Scientist: The target is an acylphosphatase from a candidate-phyla bacterium. The site lies across several of its strands and the neighbouring loops.

Target sequence: MAMAKARAIVRITGEVQGVGFRNFTVRKARPLGLSGYVQNLRDGSVRAEIEGERDQIEKLLEILKTEGPGQIENLEVIWSDYLDEFTGFGIQM

Starting nanobody: QVQLQESGGGLVQAGGSLRLSCAASGSISSIYRMGWYRQAPGKQREFVAISRDGFLRYAGSVKGRFTISRDNAKNTVYLQMNSLEPEDTAVYYCNVVTPSAEYWGQGTQVTVSA

In silico complex, binder last:
Amino acid sequence: MAMAKARAIVRITGEVQGVGFRNFTVRKARPLGLSGYVQNLRDGSVRAEIEGERDQIEKLLEILKTEGPGQIENLEVIWSDYLDEFTGFGIQM
Amino acid sequence: QVQLQESGGGLVQAGGSLRLSCAASGSISSIYRMGWYRQAPGKQREFVAISRDGFLRYAGSVKGRFTISRDNAKNTVYLQMNSLEPEDTAVYYCNVVTPSAEYWGQGTQVTVSA
């Protein structure tokens, strides 16, 4: 049975800007077949919207927590429907 | 919590225009993103247009015909739909994302007759 596709809306707080976090996220997301974006917000947090197979999204989030640069204080996820909204995965300025 | 009220849907002939509005009310401190999605009978809900942090993105099928805009003072997002085609017939849903949650409106019907 194929794994369900999903969308995750993610907010990441901590020491996550200016440390290569967005580039790391892109490098890890693309091989997992994920689409979406990662973006620095003015309040110092990072936002991502990620679409793809749910298990691959979960794998990316684990990689960010355990292997990502900087220091994550909190990673919040809102799960939503896959809507095929994105082409590729990149940094949104 | 947050309530969304869409308006502006209706019947229109091909080539015509409609303007949809969606007002967000309730306990809103900030909104990351507002957007429009649509669902035609027998199809999956699909992306139409979004506005976030000054960025606008459109589905390819509506680019050049639809314009999203946002009045942050009123927490309202608009969709100006020009050059409507029968294939644009769908229920249009407003979507709002805050730091803590995602919200969907009830939908407003747009019907484009040939």

Colleague: The structures are predictions, and so are the binding changes, which come from a computational model rather than measurement. Numbering runs sequentially along each chain, with no antibody scheme. Substitutions are always in the binder, and each candidate is compared with the incumbent, the best design so far.

Scientist: Is R33->K/R52->N/P99->T a stronger binder, a weaker one, or no change?

Colleague: A stronger binder, by prediction, and the new incumbent. In CDR2, R52 sits near the target's like-charged R47, whereas N52 hydrogen-bonds to target Y37, Q39 and R47. In CDR1, K33 keeps the salt bridge to target E49 but loses the one to E85. In CDR3, T99 rests against target R11, which proline only grazes. Relieving repulsion plausibly helps, though no substitution is tested alone.

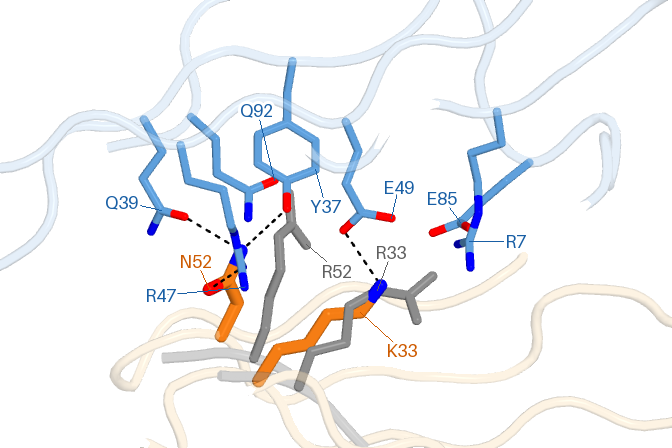
R52->N and R33->K near target Y37, Q39, R47 and E49, with old side chains gray, new ones orange and target residues blue. Each close-up shows one of several predicted models, with close polar atoms joined by dashes; the description keeps to bonds found in a majority of the models.

Scientist: Would swapping the incumbent for K33->E be an improvement?

Colleague: No, a large predicted setback, so K33 stays. The model cannot place this variant reliably. Lysine pairs with target E49, and a glutamate would probably repel that residue, even with the target's positive R7 nearby.

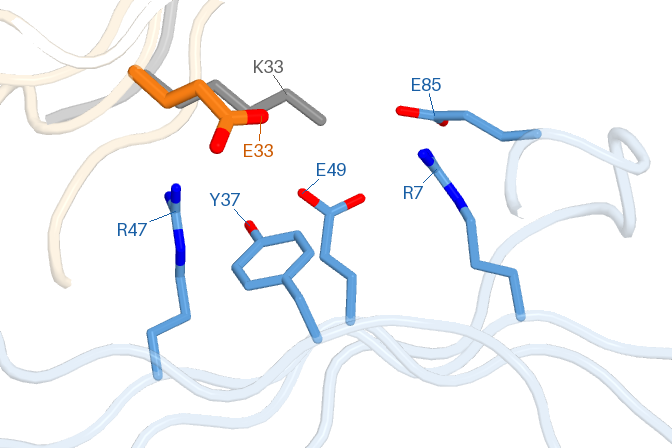
K33->E laid onto the earlier design's pose, near target R7, E49 and E85.

Scientist: Is K33->R/S100->A predicted to strengthen or weaken binding?

Colleague: To weaken it, so neither is kept. Arginine makes the same salt bridge to target E49, and CDR3 position 100 only brushes target I78 either way. Binder E102 loses its packing against target I9, but the substituted residues' own contacts don't explain the drop.

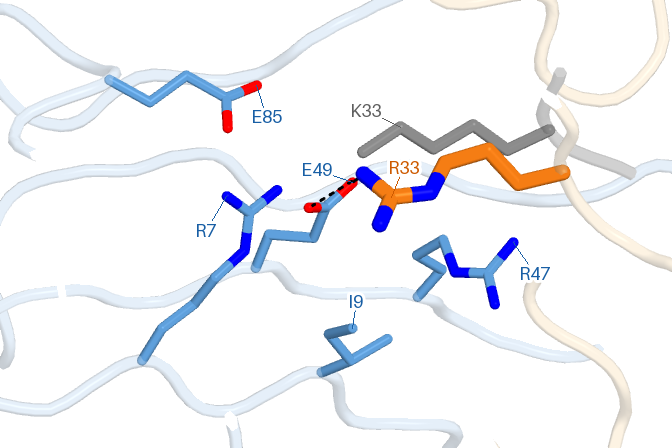
K33->R among target R7, I9, R47, E49 and E85.

Scientist: Does binding get better or worse with K33->R/T99->L?

Colleague: Worse, the model predicts, and the incumbent stands. L99 lies against target R11 as threonine does. R33 still reaches target E49, but now sits near R47 as well as R7. Binder R57 also approaches target R7, and binder E102 again leaves I9. Arginine may fit this positive neighbourhood less well than lysine, although both candidates carrying it have a second substitution.

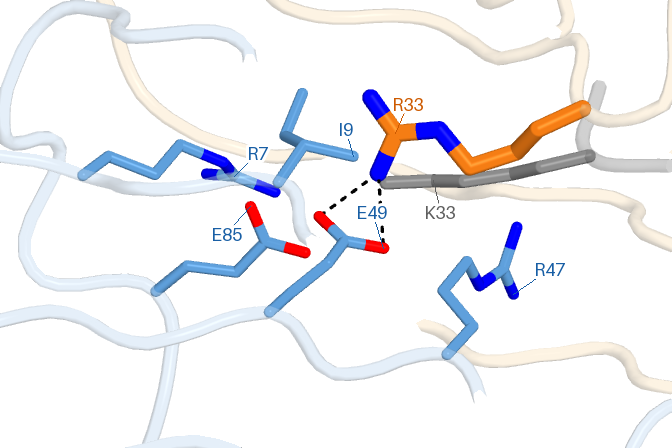
K33->R with target R7, R47, E49 and E85.

Scientist: Does R57->H impair binding?

Colleague: No, predicted binding is left intact, and the incumbent keeps R57. Histidine at this CDR2 position retains the hydrogen bond to target Q92 but gives up the salt bridge to E85. Binder K33 picks up E85, which may compensate.

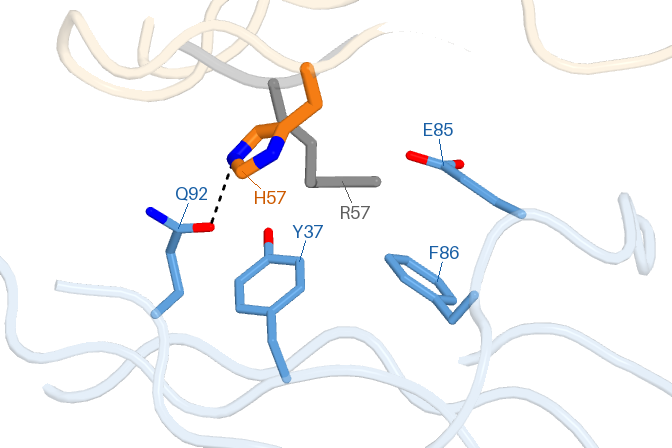
R57->H beside target E85, F86 and Q92.

Scientist: What is the expected effect of Y32->N/F55->W/T99->P?

Colleague: It is expected to diminish binding, so all are dropped. In CDR1, Y32 lies against target L41 and R47, while the small, polar asparagine keeps only R47. W55 in CDR2 still meets target Q92, and P99 still meets R11. Binder framework Q44 loses its contacts with target Y82 and L83. Uncovering hydrophobic L41 could be costly, but the effects can't be separated.

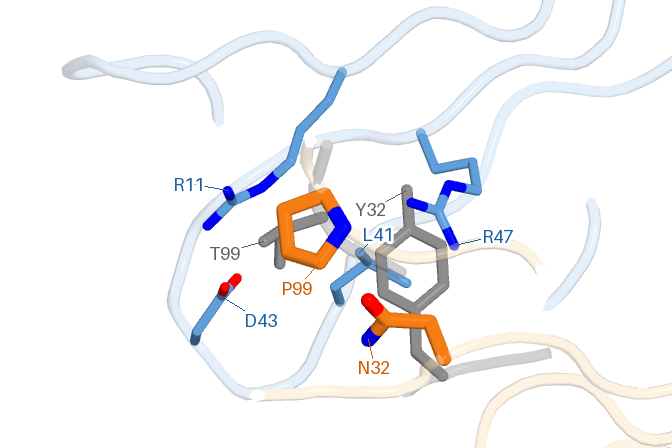
Y32->N and T99->P near target R11, L41 and R47.

Scientist: Where does S100->Y fall: stronger, weaker or no change?

Colleague: No predicted change, so serine stays. Even the large tyrosine ring makes only glancing contact with target I78, suggesting that this position lies at the rim of the interface.

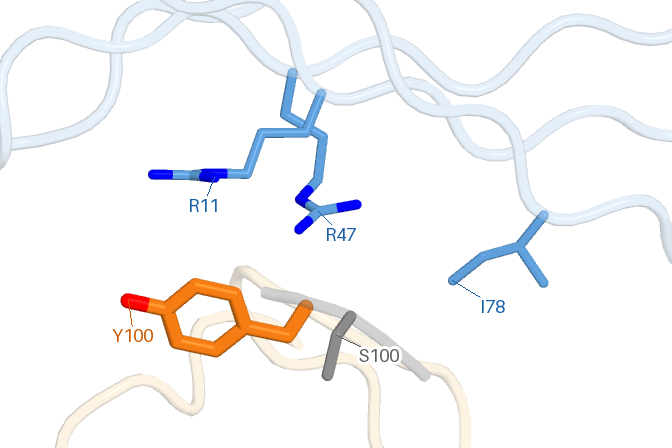
S100->Y with target R11, R47 and I78.

Scientist: Would V97->L improve on the incumbent?

Colleague: Yes, a predicted improvement, and it takes over. Valine at this CDR3 position touches target I9, while the longer leucine reaches E49 too, probably filling space against the strands. Some contacts fall away elsewhere, but binder K33 gains a salt bridge to target E85, and binder T98 forms a backbone hydrogen bond to target R47.

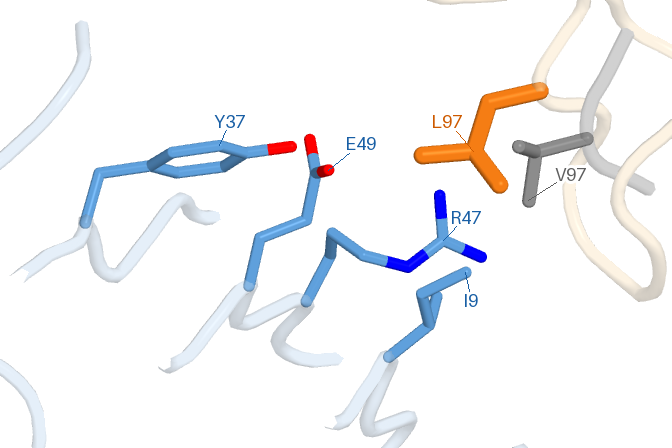
V97->L among target I9, Y37, R47 and E49.

Scientist: Should L56->I strengthen or weaken binding?

Colleague: Neither; predicted binding stays about the same, and L56 remains. Neither isomer at this CDR2 position makes lasting contact with the target, so moving the branch has little to act on.

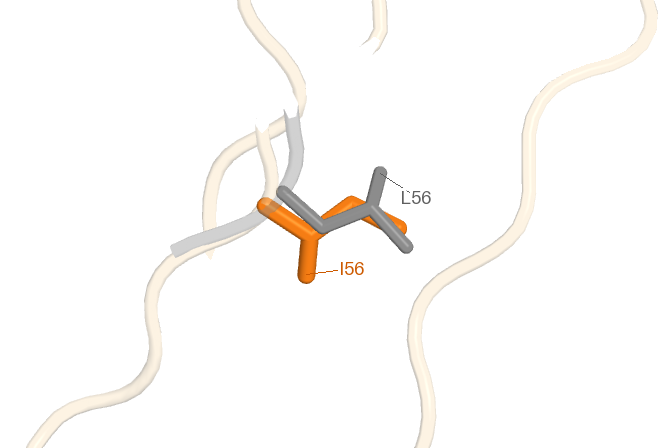
L56->I, with no target residue close enough to be drawn.

Scientist: Is binding better or worse with Y32->V?

Colleague: Better, according to the model, so V32 is carried forward. In the incumbent, tyrosine lies against target L41 and R42 and hydrogen-bonds to the R42 backbone. Valine keeps only L41, but binder T99 now reaches L41 too. A compact hydrophobic side chain may let CDR1 and CDR3 close around that leucine together.

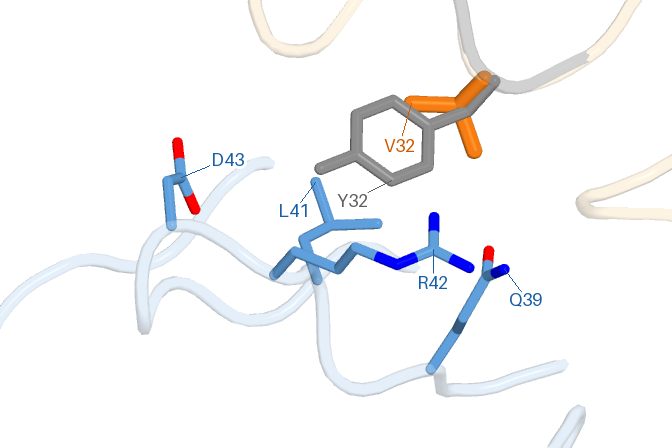
Y32->V near target Q39, L41, R42 and D43.

Scientist: Does N52->F/D53->Y impair binding?

Colleague: Yes, predicted binding is severely impaired, and both are discarded. F52 leans on target Y37 and Q92 but cannot make asparagine's hydrogen bond to Q39. Y53 gives up aspartate's salt bridge to target R42 and scarcely reaches Q39 or R42. Binder R57 also loses its salt bridge to target E85. Bulky rings seem poor replacements for polar partners here, though either could be the main cause.

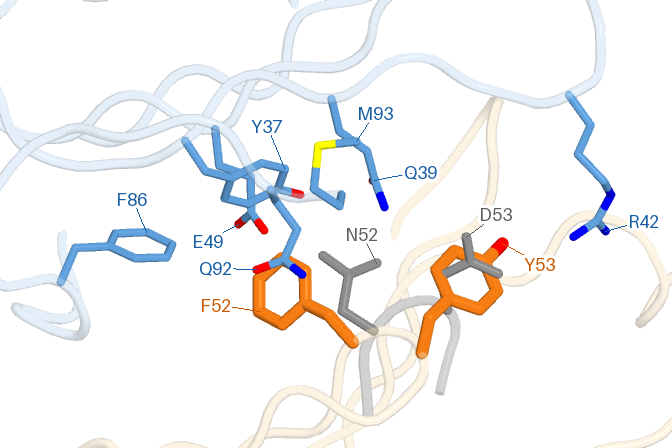
N52->F and D53->Y near target Y37, Q39, R42 and Q92.

Scientist: What effect is expected from V32->L?

Colleague: Diminished binding is expected, so valine stays. Leucine still touches target L41, but binder T99 no longer does, and binder N52 loses its hydrogen bond to target Q39. As with tyrosine, the extra bulk may keep neighbouring loops from settling.

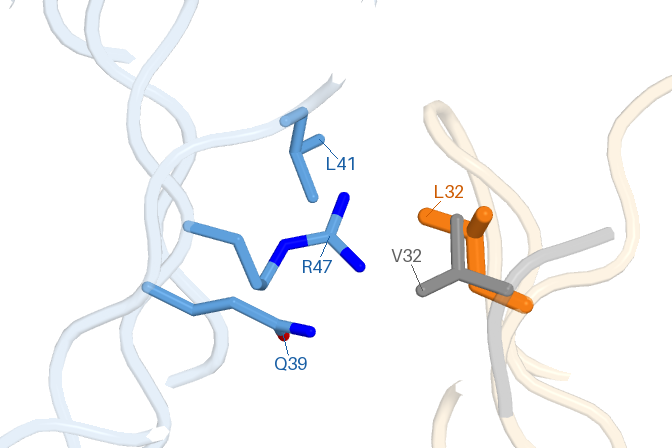
V32->L beside target Q39, L41 and R47.

Scientist: How would you sort L97->V: stronger, weaker or unchanged?

Colleague: Much weaker in the prediction, so L97 stays. Valine keeps target I9 but falls short of E49. Binder N52 also slips off target Q92, and binder T99 off L41. This substitution has now been isolated in both directions, supporting the idea that leucine's reach helps seat the binder.

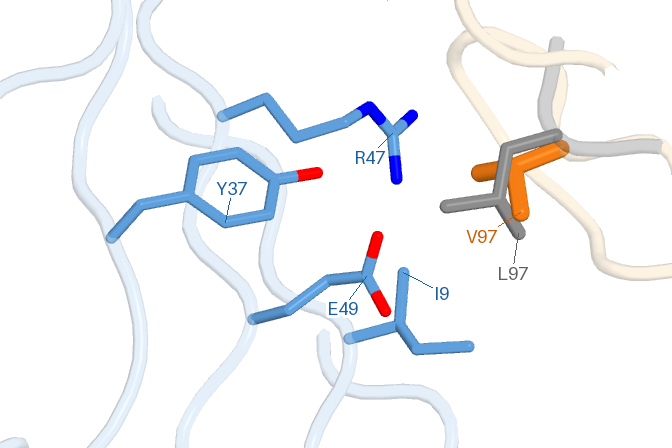
L97->V among target I9, Y37, R47 and E49.

Scientist: Would replacing the incumbent with I28->T/D53->Q be an improvement?

Colleague: Yes, a predicted improvement, and both are carried forward. Q53 trades the salt bridge to target R42 for packing against Q39 and hydrogen bonds to the backbone of N40 and M93. Glutamine is longer than aspartate and can donate hydrogen bonds as well as accept them. CDR1 position 28 stays clear of the target, so Q53 is the likelier contributor, though it isn't isolated.

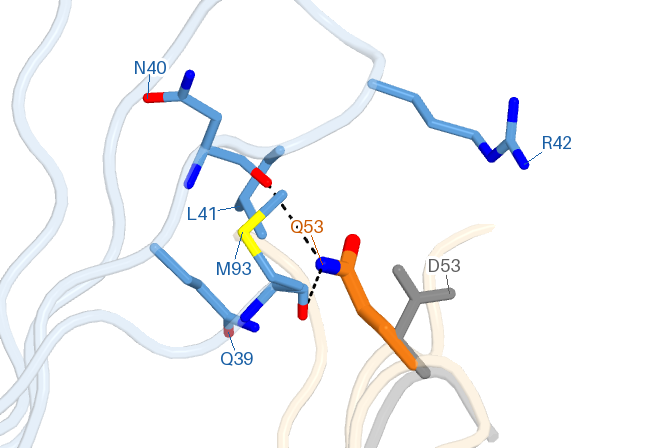
D53->Q with target Q39, N40, R42 and M93.

Scientist: Is F55->A/T98->A predicted to strengthen or weaken binding?

Colleague: To weaken it greatly, so the incumbent holds. F55 rests on target M93, which alanine cannot reach. A98 in CDR3 keeps the backbone hydrogen bond to target R47. Binder Q53 loses its bond to M93, and binder T99 leaves target L41. Removing the ring from that methionine is a plausible cause, but T98 could also be shaping its loop.

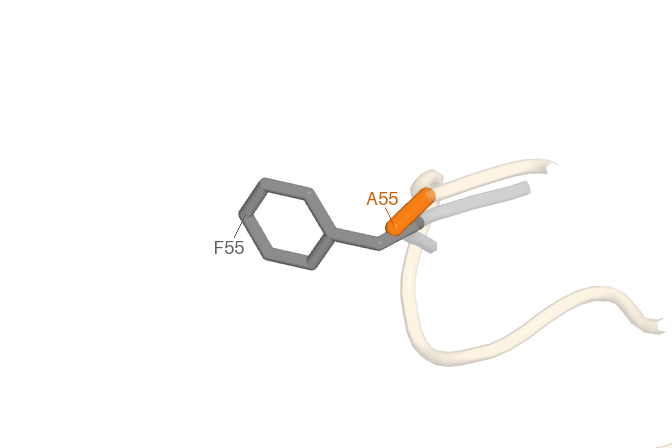
F55->A with the old binder laid onto the new pose, and no target residue close enough to be drawn.

Scientist: Does binding get worse or better with F55->Y/R57->E?

Colleague: Most likely neither, by prediction, so the incumbent stays. Tyrosine preserves the ring against target M93. E57 loses arginine's salt bridge and backbone hydrogen bond to target E85, along with its packing on E85 and F86. The contacts don't explain why this costs so little, but it agrees with the earlier tolerance of histidine.

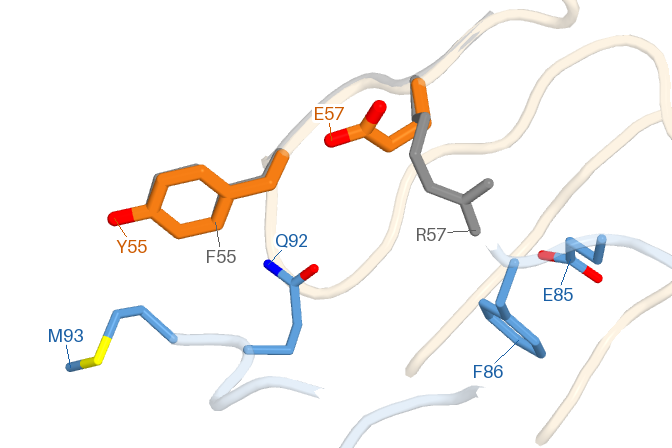
F55->Y and R57->E near target E85, F86, Q92 and M93.

Scientist: Which design is best overall?

Colleague: The one carrying I28->T/Y32->V/R33->K/R52->N/D53->Q/V97->L/P99->T. It is predicted to bind far better than the starting nanobody, with a confidently modelled interface.

Final sequence: QVQLQESGGGLVQAGGSLRLSCAASGSTSSIVKMGWYRQAPGKQREFVAISNQGFLRYAGSVKGRFTISRDNAKNTVYLQMNSLEPEDTAVYYCNVLTTSAEYWGQGTQVTVSA

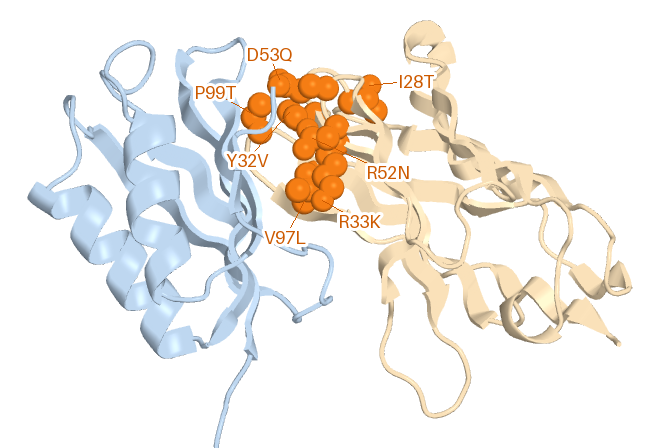
The whole final complex, with the target pale blue, the binder pale orange and side chains that differ from the start as orange spheres.

Scientist: What does this target want from a binder?

Colleague: The predictions favor hydrophobic side chains of the right size: leucine at binder position 97 against target I9 and E49, and compact valine at 32 sharing target L41 with binder T99. They favor lysine at 33, paired with target E49 and E85. With less certainty, because the substitutions come in groups, they favor amides at 52 and 53 around target Q39, and an aromatic ring at 55 on target M93.

Other contacts in the final model are never tested by substitution. Binder E102 meets target R7, I9 and S80, while binder framework Y37, R45, F47 and W104 cover target L83 and E85. Binder positions 56, 57 and 100 appear tolerant.

The predictions argue against an acid at binder position 33, shortening 97 to valine, enlarging 32, placing rings at both 52 and 53, and trimming 55 and 98 together to alanine.